The target is a bacterial HMA domain-containing protein. Its binding site combines one face of a helix, the exposed edge of a neighbouring strand, and the loops around them.

Target sequence: MADYQFSLIIKTALMDHDHILDATDALGNAGCLDASIRGHADGMELLFERTASSLQVAISSAVSDVESAGYRVSRVQMEREAIPV

Starting minibinder, 93 residues: SISEADTMEAAQKLKEHLERIRKEPLSEEAKKALDILIKFFDDIASGKPGAPIPMREMLEVIRVLSGDERFQKLKAEDVGYQEYLKEIAKRAQ

Predicted starting complex, target first:
């Protein structure tokens, strides 16, 4: 088991603050409590620190959580320092 | 579809709406929650990535504001925000 750091970028429509809060609530209930959130002009970013048996399991479980909440993951991002060797 | 400029403009409008409410007499708990949301939208409006907000902190913001009757009343009565919601609905097509 190790901690893996990566971001999921979520496709989102133009939102008001109610939609941001509803999205946050849905994502938290779907299991994204080990994440932090920020917005930027091309979507919403969830920054994970997820404990898992492998990077593949960490990313796939995070994608599953996000998509089970009803949101679409557009891409995964990792800093070079987070990539296991 | 929705451009980066449209998203930044929407975030600015949301920030301004929350700033109007923030000027009203509110509990210290509600003020802190509003400051978090204002910063969230300010980062988007400025085009700069902000510090990430822990999900648990955002869930607390939700709990505080959804249970704050004064905040909910002020939100519902803001004419500028209601006009903005109509504009968002038109753009979402």
């Amino acid at each position: 088991m190790a901690d893996y750091q990566f971001s999921l970028i979520i496709k989102t429509a133009l939102m008001d603050h109610d939609h941001i809060l509803d999205a946050t609530d849905a994502l938290g209930n779907a299991g994204c409590l080990d994440a932090s959130i920020r917005g930027h002009a091309d979507g919403m970013e969830l920054l994970f620190e997820r404990t898992a048996s492998s990077l593949q399991v960490a990313i796939s479980s995070a994608v599953s959580d996000v998509e089970s909440a009803g949101y679409r993951v557009s891409r995964v991002q990792m800093e070079r320092e987070a990539i296991p060797v | 579809s929705i451009s980066e400029a449209d998203t930044m403009e929407a975030a600015q409008k949301l920030k301004e709406h929350l700033e109007r409410i923030r000027k009203e007499p509110l509990s210290e708990e509600a003020k802190k929650a509003l400051d978090i949301l204002i910063k969230f939208f300010d980062d988007i409006a400025s085009g700069k990535p902000g510090a990430p907000i822990p999900m648990r902190e955002m869930l607390e913001v939700i709990r505080v504001l959804s249970g704050d009757e004064r905040f909910q009343k002020l939100k519902a009565e803001d004419v500028g925000y209601q006009e903005y919601l109509k504009e968002i609905a038109k753009r979402a097509q």

All structures and changes in binding described here are computed predictions, with no laboratory measurement behind them.

The target helix presents His17, Ile20, Leu21 and Thr24 to hydrophobic side chains, mostly from binder helices 2 and 3. Beside it, the backbone of target Ala35, Ile37 and Arg38 lines the strand, and these residues form hydrogen bonds with the backbone of binder Met55, Ile53 and Gly50, respectively. At the start of the target helix, nonpolar Leu14 and Met15 lie next to acidic Asp16 and Asp18. Each round is compared with the current lead, initially the starting design.

Round 1 makes P52F, in the loop before helix 3, which is predicted to leave binding about the same. Phenylalanine keeps the proline's contacts with target Ser36, Arg38 and Leu47 and adds Ile37 and Glu45. Covering more of the sheet brings no evident benefit, and proline stays.

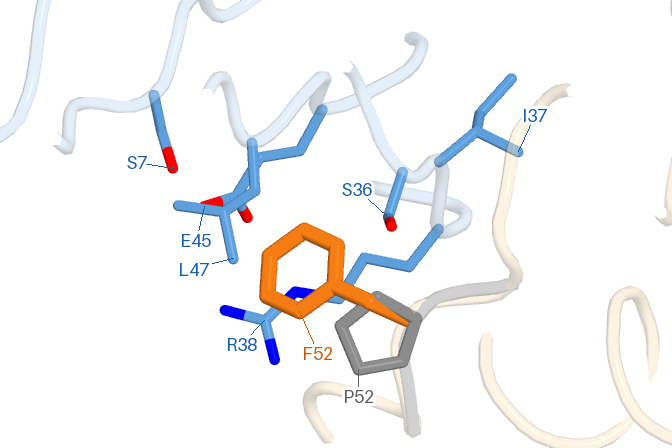
P52F, with the old side chain in gray, the new one in orange, and target residues including Ser36, Ile37, Arg38, Glu45 and Leu47 in blue. Throughout, dashed lines are the polar contacts of just the one model drawn; the text follows the consensus of the predictions, so the two can differ.

In round 2, the computed effect of I88M on binding is neutral. The isoleucine in helix 5 only grazes target Leu14, and methionine makes no lasting contact, so there is probably little to lose. The mutation is set aside.

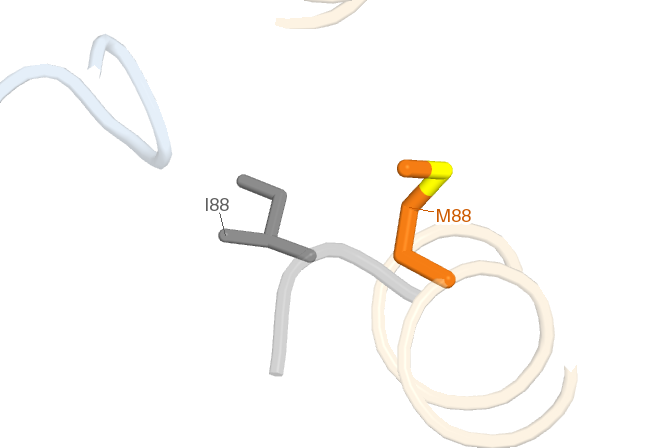
I88M, with the old binder laid onto the new pose and no target residue near enough to draw.

If F41I/Y81H is engineered into the binder, as in round 3, the target is expected to find it an essentially unchanged partner. In helix 2, Ile41 retains the phenylalanine's contact with target Ile20 but loses His17. In helix 5, His81 gives up the tyrosine's hydrogen bond to target Asp16 and its packing against Asp16 and His17. Neither original ring seems essential here, though both remain in the current lead.

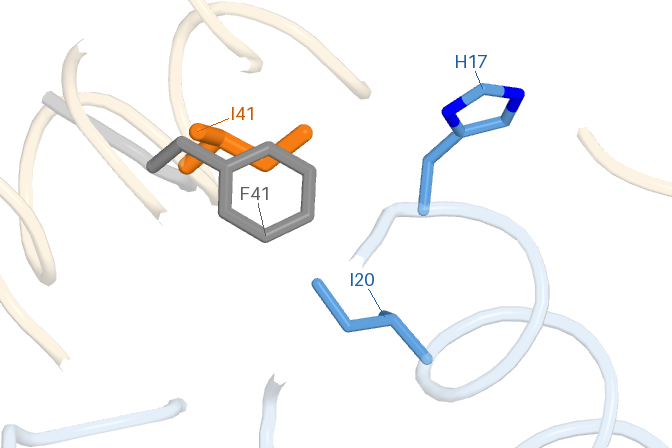
F41I beside target His17 and Ile20.

Should L14R/P49W be made, as in round 4, recognition of the target is predicted to deteriorate. Binder position 14, in helix 1, exchanges packing against target Asp16 for a salt bridge with Asp18. Loop position 49, formerly just brushing target Arg38, now rests on Gly39 and His40. Meanwhile, binder Thr7 and Met8 lose target Ala41. Disturbed packing along helix 1 may outweigh the new contacts, but neither mutation is tested alone, and both are dropped.

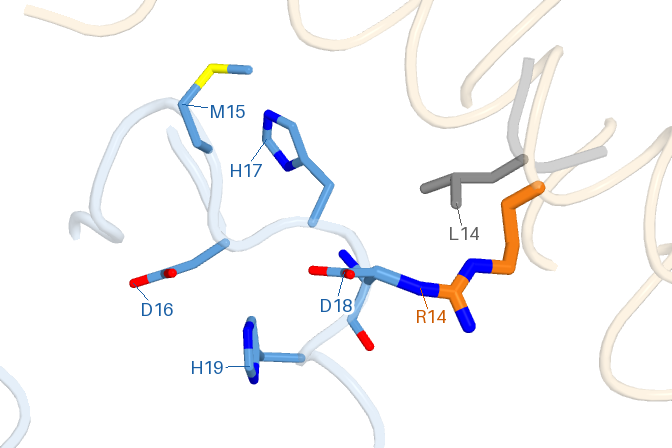
L14R near the target stretch from Met15 to His19.

Round 5 tries P49W/Y81S, which does not appreciably alter modelled binding. Binder Trp49 spreads from target Arg38 onto Gly39, His40 and Glu45, while the short Ser81 loses the tyrosine's contacts. A gain could be cancelling a loss, or both could matter little. The pair is not kept, but tolerance of tryptophan here casts suspicion on the arginine in round 4.

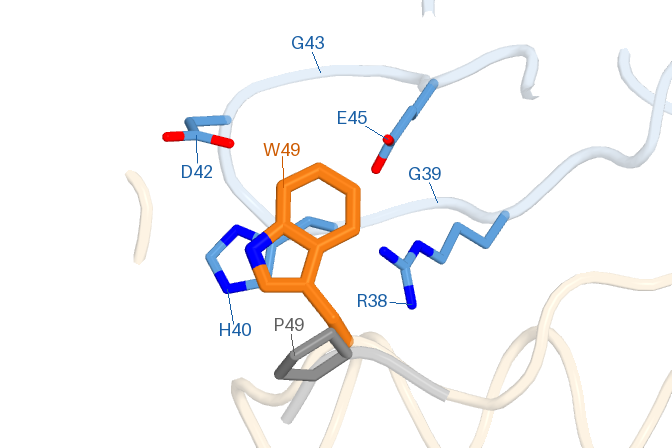
P49W with target residues including Arg38, Gly39, His40 and Glu45.

The predicted effect of F40I, in round 6, is neutral. The phenylalanine in helix 2 lies against target Ile20, Arg38 and Gly39, whereas isoleucine scarcely reaches Ile20. A new contact between binder Ile44 and target Leu14 might compensate, but the contacts do not readily explain this tolerance. Phenylalanine stays.

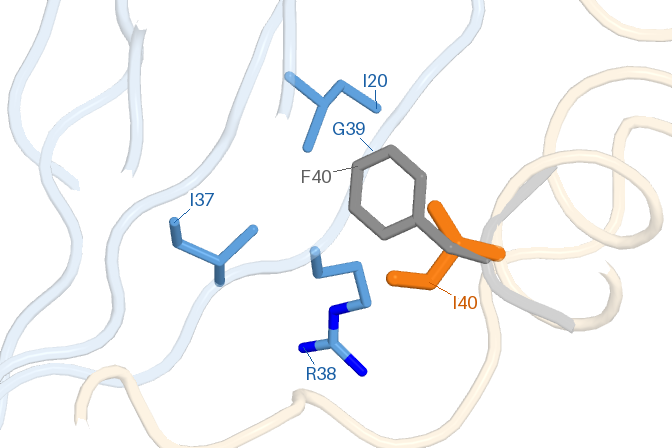
F40I among target Ile20, Ile37, Arg38 and Gly39.

With R91L in round 7, the target is expected to find the binder much the same partner. Neither side chain at this helix 5 position engages the target steadily, which probably explains why removing the charge matters so little. The current lead stands.

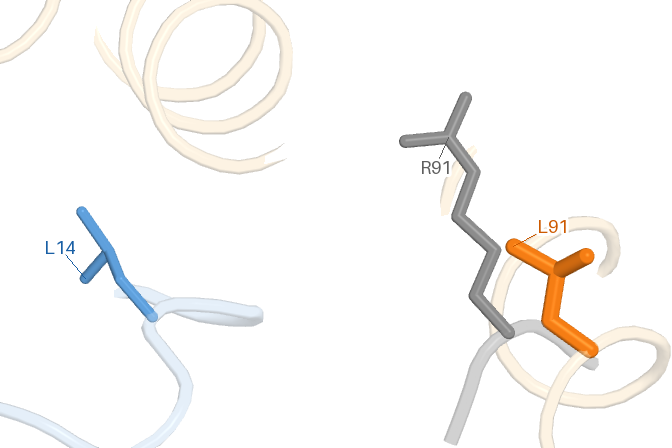
R91L shown with target Leu14.

Should I2F be made, as in round 8, modelled recognition continues largely unaltered. Near the binder's amino terminus, the ring keeps the isoleucine's contact with target Leu14 and adds Ala13. Extra bulk alone appears insufficient here, and the mutation is not retained.

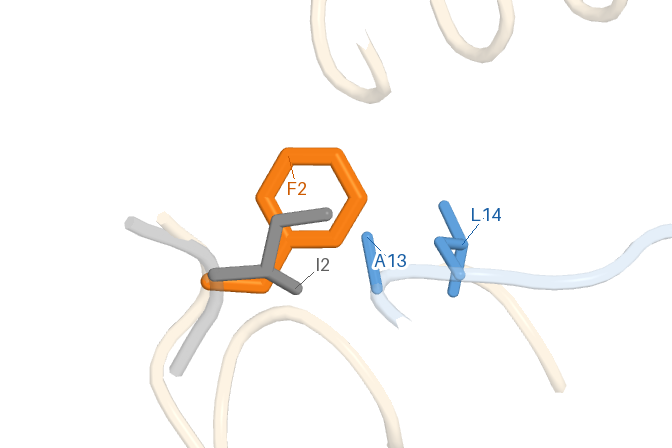
I2F beside target Ala13 and Leu14.

In round 9, L14H/K75R makes little difference to predicted binding. Binder His14 still packs against target Asp16 and adds a hydrogen bond to the Met15 backbone. In helix 4, Arg75 keeps the lysine's salt bridge to target Asp18, forms another with Asp16 and hydrogen-bonds to His17. Polar groups must shed water to pair, a cost that may offset these additions. Neither mutation is carried forward.

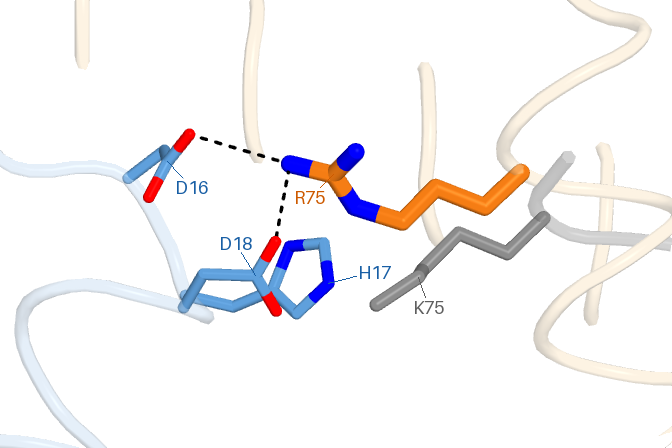
K75R with target Asp16, His17 and Asp18.

The computed effect of Y81R/R91Y, in round 10, is neutral. Binder Arg81 replaces the tyrosine's hydrogen bond and packing with salt bridges to target Asp16 and Asp18, while binder position 91 remains unengaged. Additional positive charge at this acidic patch again seems to offer little, and the pair is set aside.

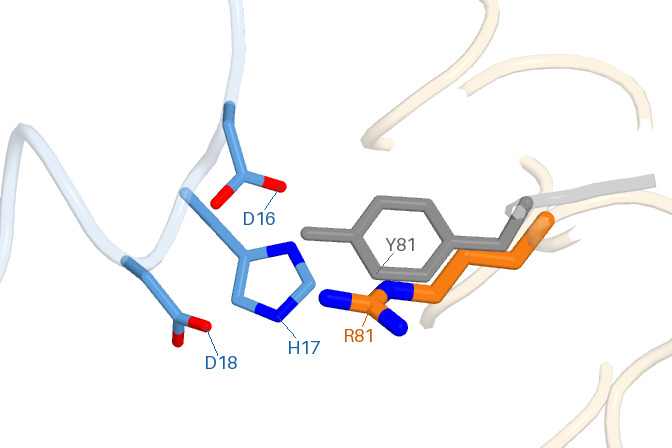
Y81R near target Asp16, His17 and Asp18.

If I2L is introduced, as in round 11, the target is predicted to find the binder a tighter partner. The side chain's contact moves from target Leu14 to Met15, while binder Leu18 and Tyr81 lose target His17. Leucine matches isoleucine in size but branches farther from the backbone, a shape that may suit this loop better than either isoleucine or phenylalanine. The I2L variant becomes the current lead.

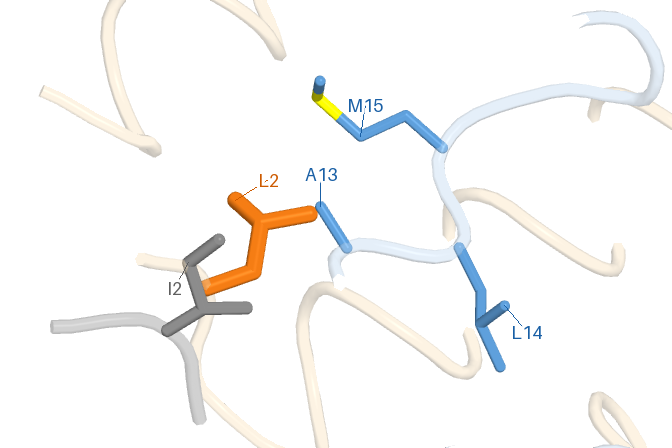
I2L beside target Ala13, Leu14 and Met15.

Should M58Y/I62V be made, as in round 12, recognition is expected to improve. Both positions lie in helix 3. Where methionine meets target Thr24, tyrosine reaches Ile37 on the strand. The smaller valine keeps target Leu21 and Thr24 but loses Asp25. A ring extending toward the strand is a plausible source of the gain, although this round cannot separate the two mutations. Both enter the current lead.

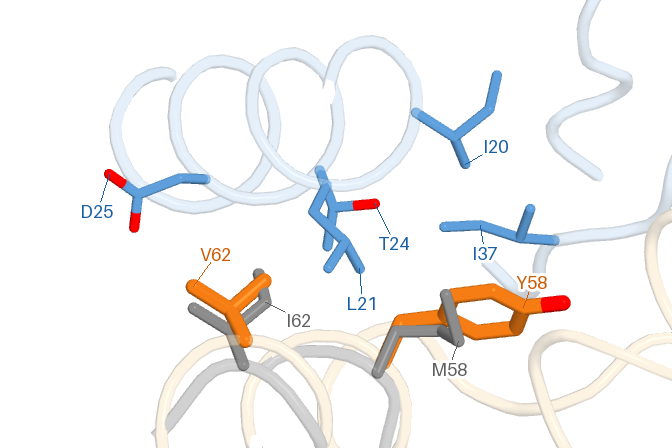
M58Y/I62V with target Ile20, Leu21, Thr24, Asp25 and Ile37.

In round 13, L14I/P54R leaves computed binding about where it is. Binder Ile14 adds target His17 to the leucine's contacts with Met15 and Asp16. Loop residue Arg54, like the proline it replaces, only skims target Ala35 and Ser36. A conservative exchange and a peripheral one apparently change little, and neither is kept.

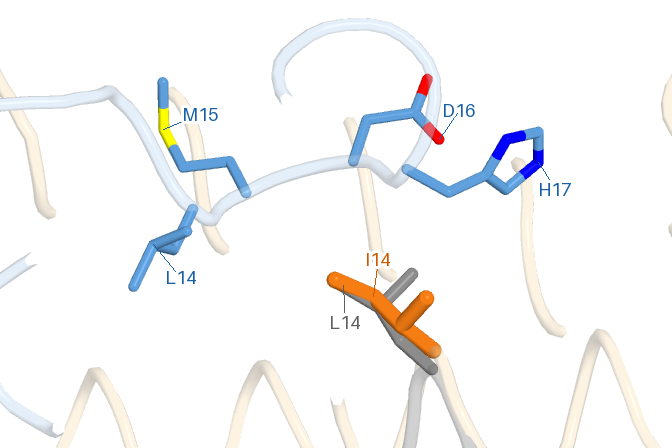
Binder mutation L14I near target Leu14, Met15, Asp16 and His17.

The predicted effect of A11L/V62I, in round 14, is positive. In helix 1, Ala11 hardly reaches target Met15, whereas leucine packs against target Leu14, which the binder's own Leu14 now also meets. Restoring binder Ile62 recovers the contact with target Asp25. Fuller packing at either position could account for the gain. Both mutations are kept, so the current lead carries Leu2, Leu11 and Tyr58 with the original Ile62.

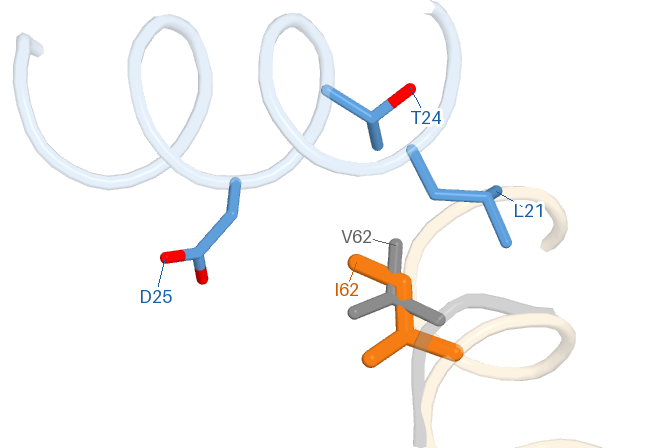
V62I beside target Leu21, Thr24 and Asp25.

If Y58F is engineered into this binder, as in round 15, the target is expected to find it a far looser partner. Both rings contact target Ile20, Thr24 and Ile37, so their packing partners do not explain the loss. The only chemical difference is the hydroxyl, which may help orient the ring or suit a partly polar environment, although no hydrogen bond is evident. Tyrosine stays.

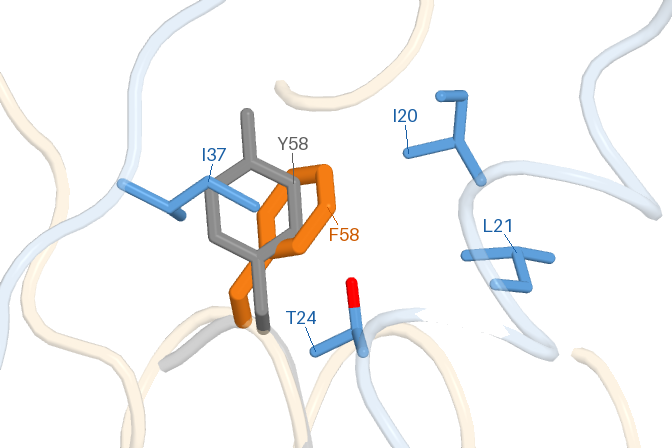
Y58F among target Ile20, Leu21, Thr24 and Ile37.

Should L59H/K75E be made, as in round 16, predicted recognition deteriorates sharply. In helix 3, His59 trades the leucine's packing against target Thr24 for a hydrogen bond to Asp25. Binder Glu75 hydrogen-bonds to target His17 but puts a negative charge beside Asp18, the lysine's salt-bridge partner. Repulsion, lost hydrophobic packing or both may be responsible, and the pair is discarded.

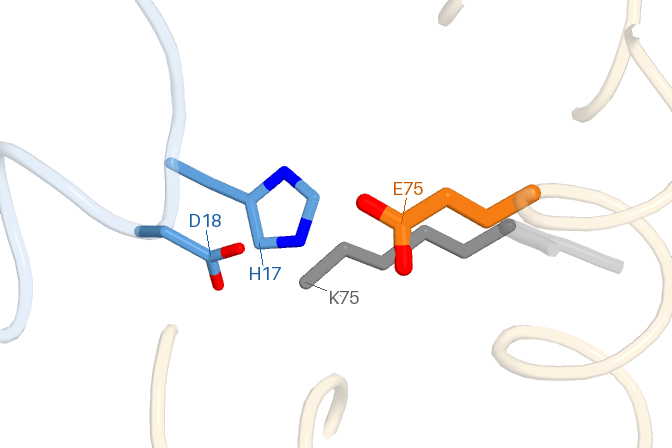
K75E near target His17 and Asp18.

In round 17, I62M greatly reduces modelled binding. Methionine keeps target Leu21 but leaves Thr24 and Asp25 for Ile20. Isoleucine and valine both span target Leu21 and Thr24, which suggests that a compact, branched side chain fits this helix face better than a long, flexible one. Isoleucine is retained.

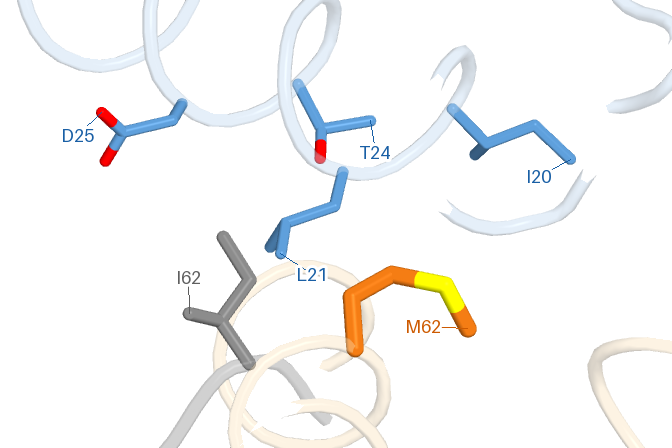
I62M with target Ile20, Leu21, Thr24 and Asp25.

The computed effect of L37D/F41L, in round 18, is strongly negative. In helix 2, Asp37 replaces the leucine's packing against target His17 and Leu21 with a hydrogen bond to His17. Binder Leu41 loses target Asp16 and only grazes Ile20. Because a smaller residue at binder position 41 is tolerated in round 3, the charge placed against a nonpolar surface is the likelier cause, though that comparison involves a different substitution and background. Neither mutation is kept.

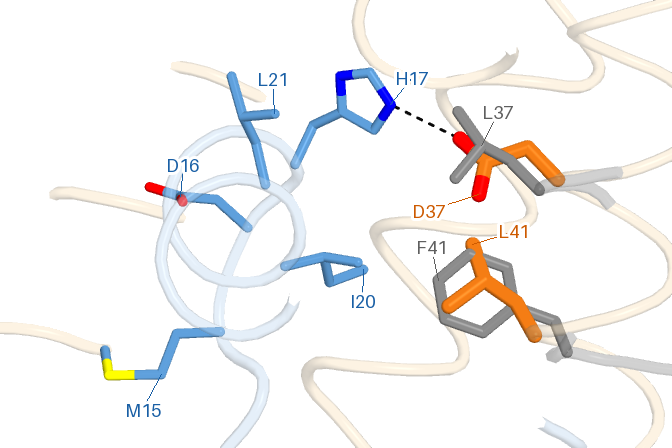
L37D/F41L near target Met15, Asp16, His17, Ile20 and Leu21.

The best design overall comes from round 14. It differs from the start by I2L/A11L/M58Y, ranks far above it in predicted binding, and has a confidently modelled interface.

Final sequence: SLSEADTMEALQKLKEHLERIRKEPLSEEAKKALDILIKFFDDIASGKPGAPIPMREYLEVIRVLSGDERFQKLKAEDVGYQEYLKEIAKRAQ

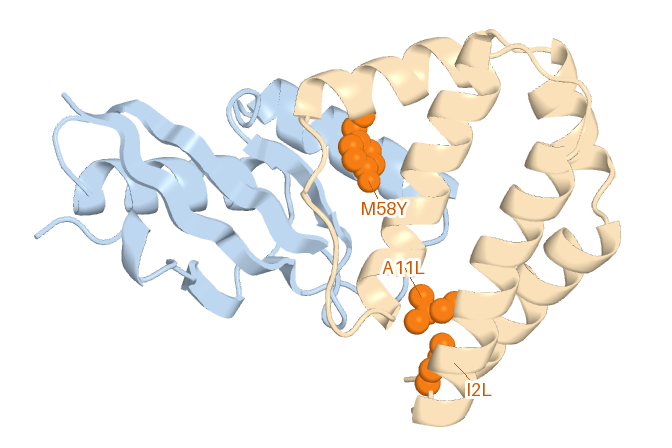
The final complex, with the target in pale blue, the binder in pale orange and the side chains changed by I2L/A11L/M58Y as orange spheres.

Against this target, the predictions favor a binder that pairs its backbone with the exposed strand and covers the adjacent helix with hydrophobic side chains. Binder Gly50, Ile53 and Met55 supply the backbone hydrogen bonds, though none is varied here. The clearest side-chain preferences are for tyrosine at binder position 58, spanning target Ile20, Thr24 and Ile37, and a compact, branched residue such as isoleucine at 62. Leucine is favored at binder position 2. On the evidence of paired mutations, so are leucines at 11, 37 and 59, and a positive charge at 75 opposite target Asp18. Binder Phe40 and Phe41 extend the packing, although each can give way to isoleucine in the starting design.

The predictions argue against phenylalanine at binder position 58 and methionine at 62 and, less certainly, against acids at 37 or 75, histidine at 59 and arginine at 14. Extra salt bridges and larger rings around the rim bring no clear computed gain, so the fit of a side chain appears to matter more than how much of the target it touches.